# Shaping a nanobody interface against acylphosphatase

A protein surface built from helix and strand presents charged and nonpolar groups side by side. A binder must cover the nonpolar parts without stripping the charges of water and leaving them unpaired. Here that problem was posed by an acylphosphatase from Actinomycetota, and the binder was a 124-residue nanobody. All structures and all changes in binding were computed, and none was measured.

Target sequence: MTRTADPAPTPNGEVRVHLRVEGHVQGVFYRATTQRTAREHGTTGWIRNRPDGTVELEVQGPADAVEGVVAFCRTGPSDARVVQVLVDDRPTVDGEEDFEVR

Starting nanobody: QVQLQESGGGLVQTGGSLRLSCKASGRTFDLAAMAWSRQAPGKQREFVASITLLFGTTYYSGSVKGRFTVSRDNAKETVYLQMNDLKPEDSAVYYCAAKDYPSGLTNLDAYQYWGRGTQVTVSS

Structure prediction before any mutation:
């Protein structure tokens, strides 16, 4: 969760971050549960499993909403064991309408 | 387990300034927000300021807004409270708090971890 600088706000006040989630995070409904949480927060983006056993996602929306999704990602669903979440800033995406599982 | 250690308290004259620090240690991976509260003798603990750790969104009580500034340095796992234009009614023990979810940011009952406090005394 460590950052040294805030992302620059966009004209619409949205932020976007990339997350890599490490731990026991595949095969535990992590992607489905994160999608539901992201939608509940009104955020857009995508999530996928990586071959190295990690989960990768990007999430965009108002800063408060993105912060809530990131906080969920640190805990994950009940069967997950999250060890670390690496967070990087990303430029916002225009016209993204949903949060997709890939 | 998260441990919070405040520092920077002391005695200052009315109109003066102090900067408090709160260093988080231990299992800080989960932290999403930190806050400052204060308690004067015989009074209930009151919310002072809070900050979210990912984007740095800040909240202030009306009594300190415009005079106090909360900030964070995530690399040092430290939150600061810059207190300017101090008044005798600002005298209190100041406590740092932290929580793992960024909601209820002005509700002290929602904070999970608490420091031991640092005394601030403002003389007239």
């Amino acid at each position: 969760m460590t950052r040294t600088a805030d992302p620059a706000p966009t004209p619409n006040g949205e932020v976007r971050v990339h997350l890599r989630v490490e731990g026991h995070v595949q095969g535990v409904f992590y992607r489905a549960t994160t999608q539901r949480t992201a939608r509940e927060h009104g955020t857009t983006g995508w999530i996928r499993n990586r071959p190295d056993g990690t989960v990768e996602l990007e999430v965009q929306g108002p800063a408060d909403a993105v912060e809530g999704v990131v906080a969920f990602c640190r805990t994950g669903p009940s069967d997950a064991r999250v060890v670390q979440v690496l967070v990087d800033d990303r430029p916002t995406v225009d016209g993204e309408e949903d949060f997709e599982v890939r | 387990q998260v441990q919070l250690q405040e520092s920077g308290g002391g005695l200052v004259q009315t109109g003066g300034s102090l900067r408090l620090s709160c260093k988080a240690s231990g299992r800080t991976f989960d932290l999403a927000a930190m806050a400052w509260s204060r308690q004067a003798p015989g009074k209930q603990r009151e919310f002072v300021a809070s900050i979210t750790l990912l984007f740095g969104t800040t909240y202030y009580s009306g009594s300190v807004k415009g005079r106090f500034t909360v900030s964070r340095d995530n690399a040092k796992e430290t939150v600061y409270l810059q207190m300017n234009d101090l008044k005798p009614e600002d005298s209190a023990v100041y406590y740092c708090a932290a929580k793992d979810y960024p909601s209820g940011l002005t509700n002290l009952d929602a904070y999970q971890y608490w420091g031991r406090g640092t005394q601030v005394t403002v003389s007239s």

Residues were numbered sequentially along each chain, without an antibody numbering scheme. Every mutation was made in the nanobody, whose binding loops are CDR1, CDR2 and CDR3. The starting design served as the initial running best.

## 1. Phe29→Leu/Pro102→Leu

The starting design had no reliable placement on the target, so neither Phe29 (CDR1) nor Pro102 (CDR3) had assignable contacts. In silico, the variant's affinity declined relative to the running best. It also lacked a dependable pose, leaving the loss unexplained.

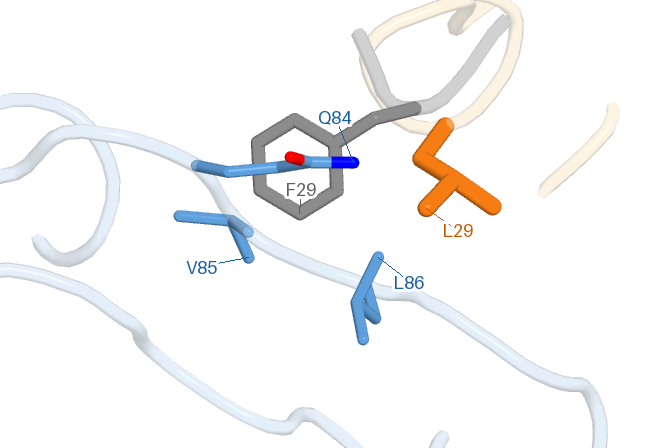
Phe29→Leu near target Gln84, Val85 and Leu86, with the old binder laid onto the new pose (old side chain gray, new orange, target residues blue). Here and below, any dashes link polar atoms that lie close in one sampled model; the text goes by what most predictions agree on, which may be fewer bonds.

## 2. Leu31→Pro/Phe55→Leu

This candidate stiffened CDR1 and removed an aromatic ring from CDR2, at positions with no established partners. Recognition of the target was predicted to deteriorate. The binding geometry remained uncertain.

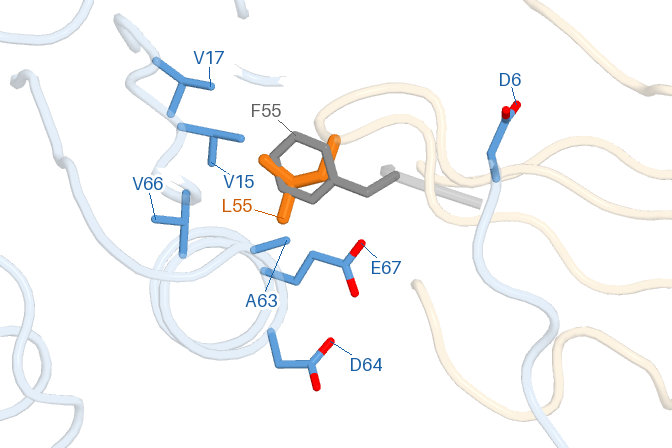
Phe55→Leu with target Val15, Val17, Ala63, Val66 and Glu67.

## 3. Phe29→Tyr/Tyr101→Phe

A hydroxyl was added in CDR1 and another removed in CDR3, again where contacts were undefined. The modeled complex seemed more loosely bound. No trustworthy pose emerged to show why.

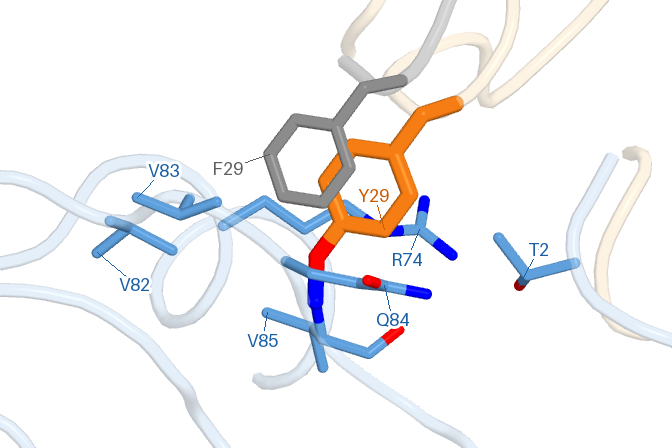
Phe29→Tyr with target Arg74 and Val82 to Val85.

## 4. Phe29→Asn/Ala32→Ile

Two CDR1 residues without known contacts were changed, one becoming polar and the other bulkier. The pair weakened predicted affinity. The nanobody still had no settled position, and the starting design was retained.

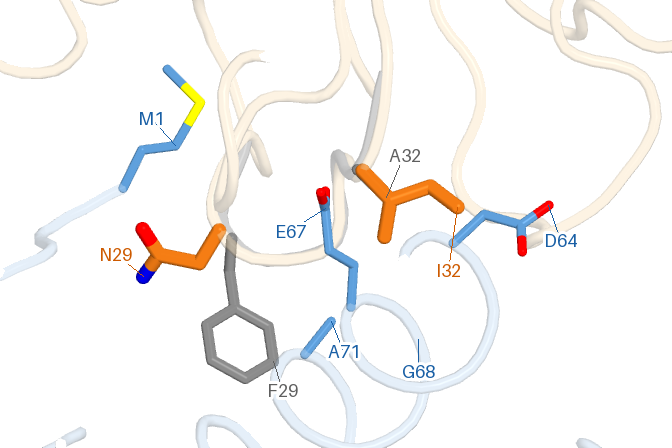
Phe29→Asn/Ala32→Ile near target Asp64, Glu67, Gly68 and Ala71, with the old binder laid onto the new pose.

## 5. Leu53→Arg/Thr58→Lys

Positive charges replaced Leu53 and Thr58 in CDR2, neither of which had a defined partner. This binder was expected to bind far more avidly than the running best, and took its place.

A well-defined pose appeared. Arg53 made a backbone hydrogen bond with Glu67 on a target helix, while Lys58 grazed target Thr2, Arg3 and Thr4. Added positive charge may have suited the helix's acidic residues, although Arg53 also lay near the like-charged target Arg74. Neither mutation could be credited alone.

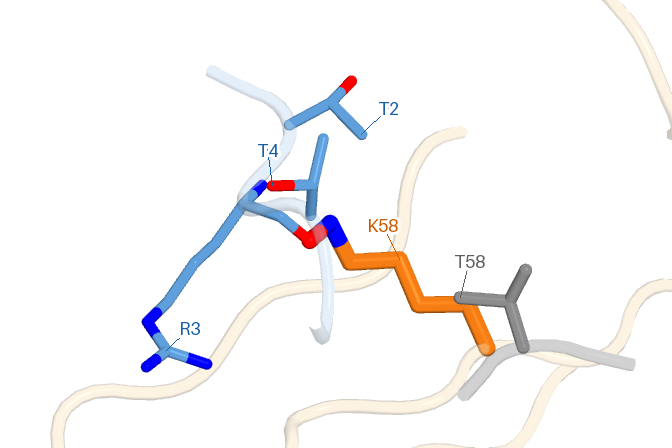
Thr58→Lys with target Thr2, Arg3 and Thr4.

## 6. Thr57→Leu/Tyr59→Arg

In CDR2, Thr57 only brushed target Ala5, and Tyr59 had no lasting contact. When the mutations were modeled, the complex was stabilized, and both were carried forward.

Leu57 packed against Ala63 and Asp64 of the target helix, whereas Arg59 found no steady partner. The larger nonpolar side chain plausibly extended the buried surface, though a longer-range charge effect from Arg59 remained possible.

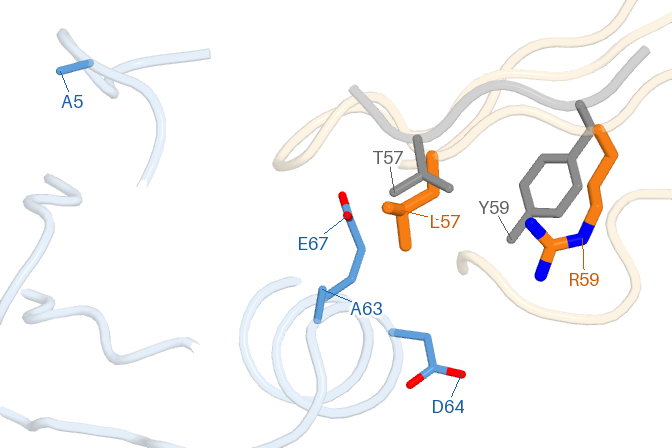
Thr57→Leu/Tyr59→Arg with target Ala5, Ala63, Asp64 and Glu67.

## 7. Leu54→Ser/Phe55→Tyr

In CDR2, Leu54 lay against target Arg3, Glu67 and Val70, and Phe55 against Pro7, Val15, Val17, Ala63, Val66 and Glu67. Both made backbone hydrogen bonds with Glu67. In silico, affinity fell far below that of the running best.

The defined pose vanished. Serine probably gave up leucine's packing, while tyrosine brought a hydroxyl into a largely nonpolar patch between helix and strand.

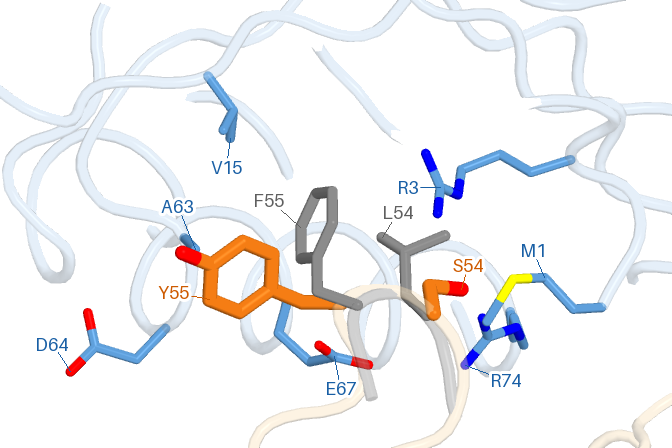
Leu54→Ser/Phe55→Tyr laid onto the earlier design's pose, with target Arg3, Val15, Ala63 and Glu67.

## 8. Thr52→Ser/Pro102→Phe

Thr52 (CDR2) packed against and hydrogen-bonded to target Glu67, and Pro102 (CDR3) rested on Glu67, Gly68 and Ala71. Recognition was predicted to worsen.

Ser52 preserved threonine's contacts, but Phe102 traded Ala71 for Asp64. The nanobody's Tyr101 lost its hydrogen bond to target His41 and its packing on Gly68 and Ala71. Compact proline may have fitted this flat stretch of helix better than a bulky ring.

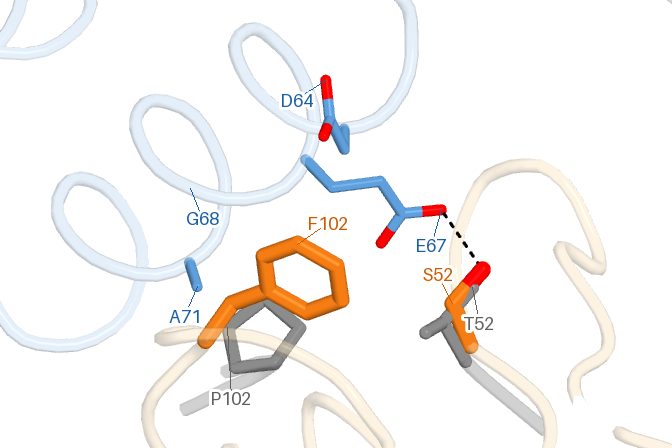
Thr52→Ser/Pro102→Phe with target Asp64, Glu67, Gly68 and Ala71.

## 9. Phe29→Glu/Pro102→Phe

Phe29 covered target Arg74, Val82, Val83 and Gln84, while Pro102 sat on the helix as before. The modeled complex seemed much more loosely bound.

No reliable pose survived. Because Phe102 had been compatible with a pose in candidate 8, suspicion fell on Glu29, which would have set a carboxylate against valines.

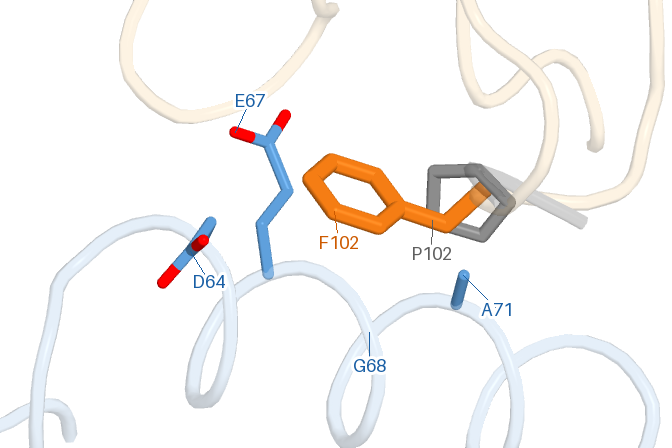
Pro102→Phe with target Asp64, Glu67, Gly68 and Ala71.

## 10. Asp30→Ser/Thr52→Ser

Asp30 (CDR1) skimmed target Arg74 and Thr75, and Thr52 engaged Glu67. These mutations greatly weakened predicted affinity.

Ser30 grazed only Arg74, and Ser52 kept the hydrogen bond but not the packing. Nanobody Leu57 lost target Ala63, and Tyr101 lost His41 and Gly68. The smaller side chains may have loosened the fit, although these shifts hardly explained so large a decline.

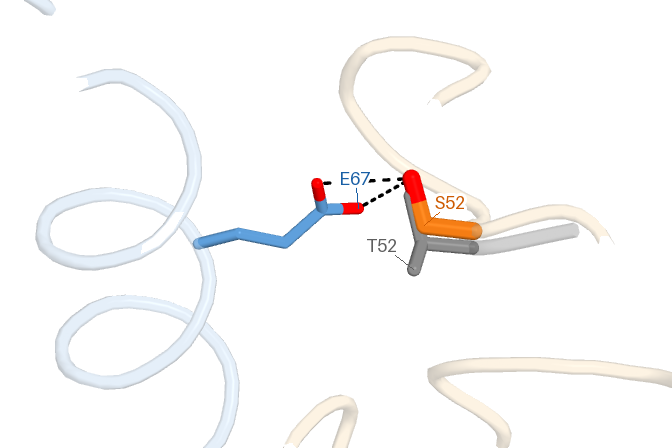
Thr52→Ser with target Glu67.

## 11. Leu54→Trp/Phe55→Tyr

Larger side chains replaced Leu54, which touched target Arg3, Glu67 and Val70, and Phe55, which occupied the valine-rich patch. This binder was expected to bind far less avidly than the running best.

Its placement became uncertain. Tyr55 had now accompanied loss of the pose beside both a small and a large neighbor, which implicated its hydroxyl. Serine and tryptophan might nevertheless each have been poor substitutes for Leu54.

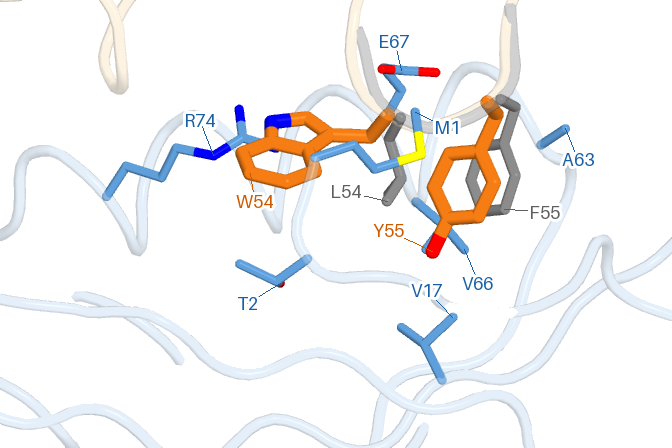
Leu54→Trp/Phe55→Tyr laid onto the earlier design's pose, with target Val17, Ala63, Val66 and Glu67.

## 12. Thr52→Asp/Phe55→Asn

Thr52 and Phe55 both contacted target Glu67, and Phe55 also reached Val15, Val17 and Val66. When the mutations were modeled, the complex was strongly destabilized.

The pose was again unresolved. Asp52 would probably have repelled Glu67, and the small, polar Asn55 could hardly have replaced a ring among valines.

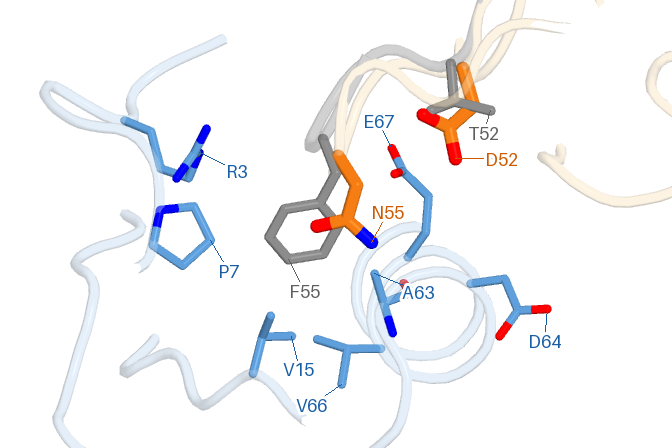
Thr52→Asp/Phe55→Asn laid onto the earlier design's pose, with target Val15, Ala63, Val66 and Glu67.

## 13. Leu31→Ile/Pro102→Leu

Leu31 (CDR1) made only glancing contact with target Arg74, whereas Pro102 packed on Glu67, Gly68 and Ala71. In silico, affinity declined.

Ile31 behaved much like leucine, and nanobody Phe29 gained target Val85. Leu102, however, lost Ala71, and Tyr101 shed the same contacts as in candidate 8. The parallel suggested that proline's shape or rigidity helped seat CDR3.

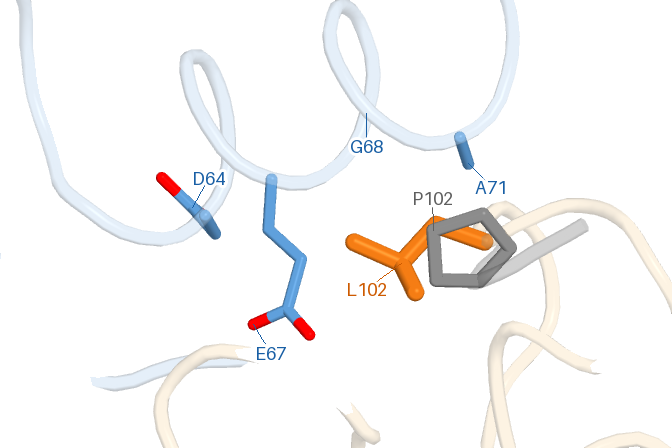
Pro102→Leu with target Asp64, Glu67, Gly68 and Ala71.

## 14. Asp30→Thr/Tyr101→Lys

Asp30 lightly touched target Arg74 and Thr75, while Tyr101 hydrogen-bonded to His41 and packed on Gly68 and Ala71. Recognition was predicted to improve, and this candidate became the running best.

Thr30 packed against target Thr75, and Phe29 gained Val85. Threonine's methyl group may have supplied packing that aspartate and serine could not. Lys101 had no steady partner, so the tyrosine's contacts were apparently dispensable, and their loss alone was unlikely to explain the earlier declines.

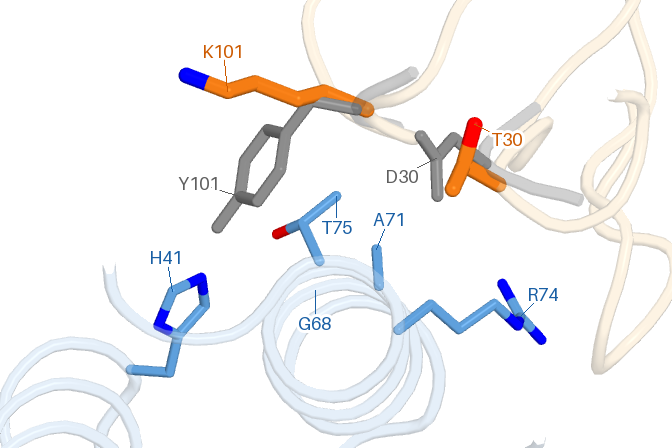
Asp30→Thr/Tyr101→Lys with target His41, Gly68, Ala71, Arg74 and Thr75.

## 15. Phe29→Leu/Arg53→Tyr

Phe29 spanned target Arg74 and Val82 to Val85. Arg53 packed against Arg74 despite their like charges and made a backbone hydrogen bond with Glu67. The modeled complex seemed far more loosely bound.

Leu29 retained only Val82 and Val83. Tyr53 kept the backbone bond but packed on target Met1 instead. Both positions thus gave up Arg74, and that lost packing may have outweighed any relief of charge repulsion.

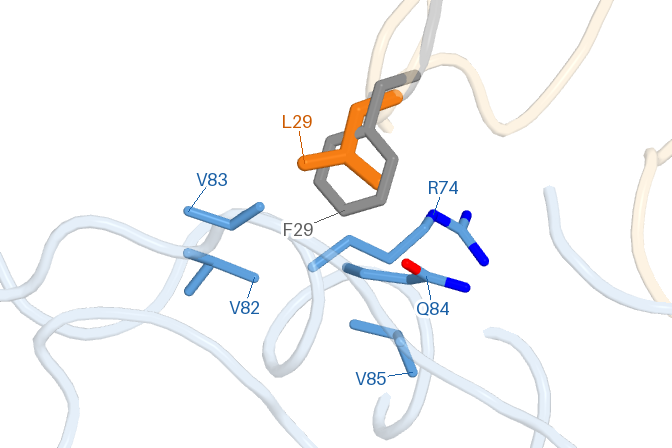
Phe29→Leu with target Arg74 and Val82 to Val85.

## 16. Gly56→Met/Thr106→Glu

Neither Gly56 (CDR2) nor Thr106 (CDR3) had a persistent target contact. The pair improved predicted affinity and was kept.

Met56 merely brushed target Glu67, and Glu106 found no stable partner. Nanobody Thr30 gained packing on Arg74, while Phe29 lost Val85. These small changes did not clearly explain the gain.

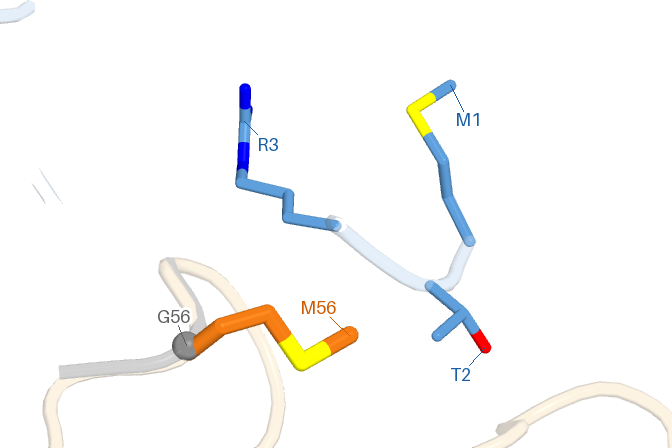
Gly56→Met with target Met1, Thr2 and Arg3.

## The resulting design and the target's preferences

Candidate 16 was the best overall, combining the mutations of candidates 5, 6, 14 and 16. Its interface was modeled with confidence, and its predicted binding far exceeded that of the starting design.

Final nanobody: QVQLQESGGGLVQTGGSLRLSCKASGRTFTLAAMAWSRQAPGKQREFVASITRLFMLKRYSGSVKGRFTVSRDNAKETVYLQMNDLKPEDSAVYYCAAKDKPSGLENLDAYQYWGRGTQVTVSS

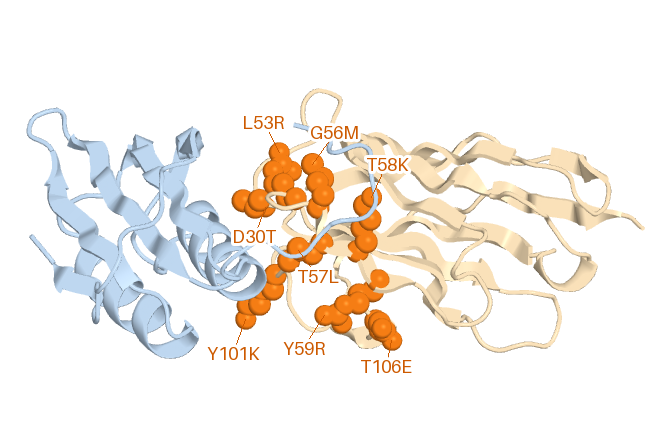
The final complex, with the target pale blue, the binder pale orange and side chains differing from the start as orange spheres.

The predictions favored a CDR2 centered on target Glu67, with a hydrogen bond from Thr52 and backbone bonds at Arg53, Leu54 and Phe55. Nonpolar side chains surrounded this polar core: Leu54 on target Val70, Phe55 against Val15, Val17, Ala63 and Val66, and Leu57 on Ala63 and Asp64. On one flank, the aromatic Phe29 covered target Val82 and Val83 and joined Thr30 and Arg53 in packing against Arg74. On the other, compact Pro102 lay on Glu67, Gly68 and Ala71.

The predictions disfavored polar or smaller replacements for the nanobody's Phe29 and Phe55, serine or tryptophan at 54, serine or an acid at 52, tyrosine at 53, and bulk at 102. Because mutations were always paired, these preferences remained inferences. The favored designs kept the central nonpolar contacts intact and added packing at their edges.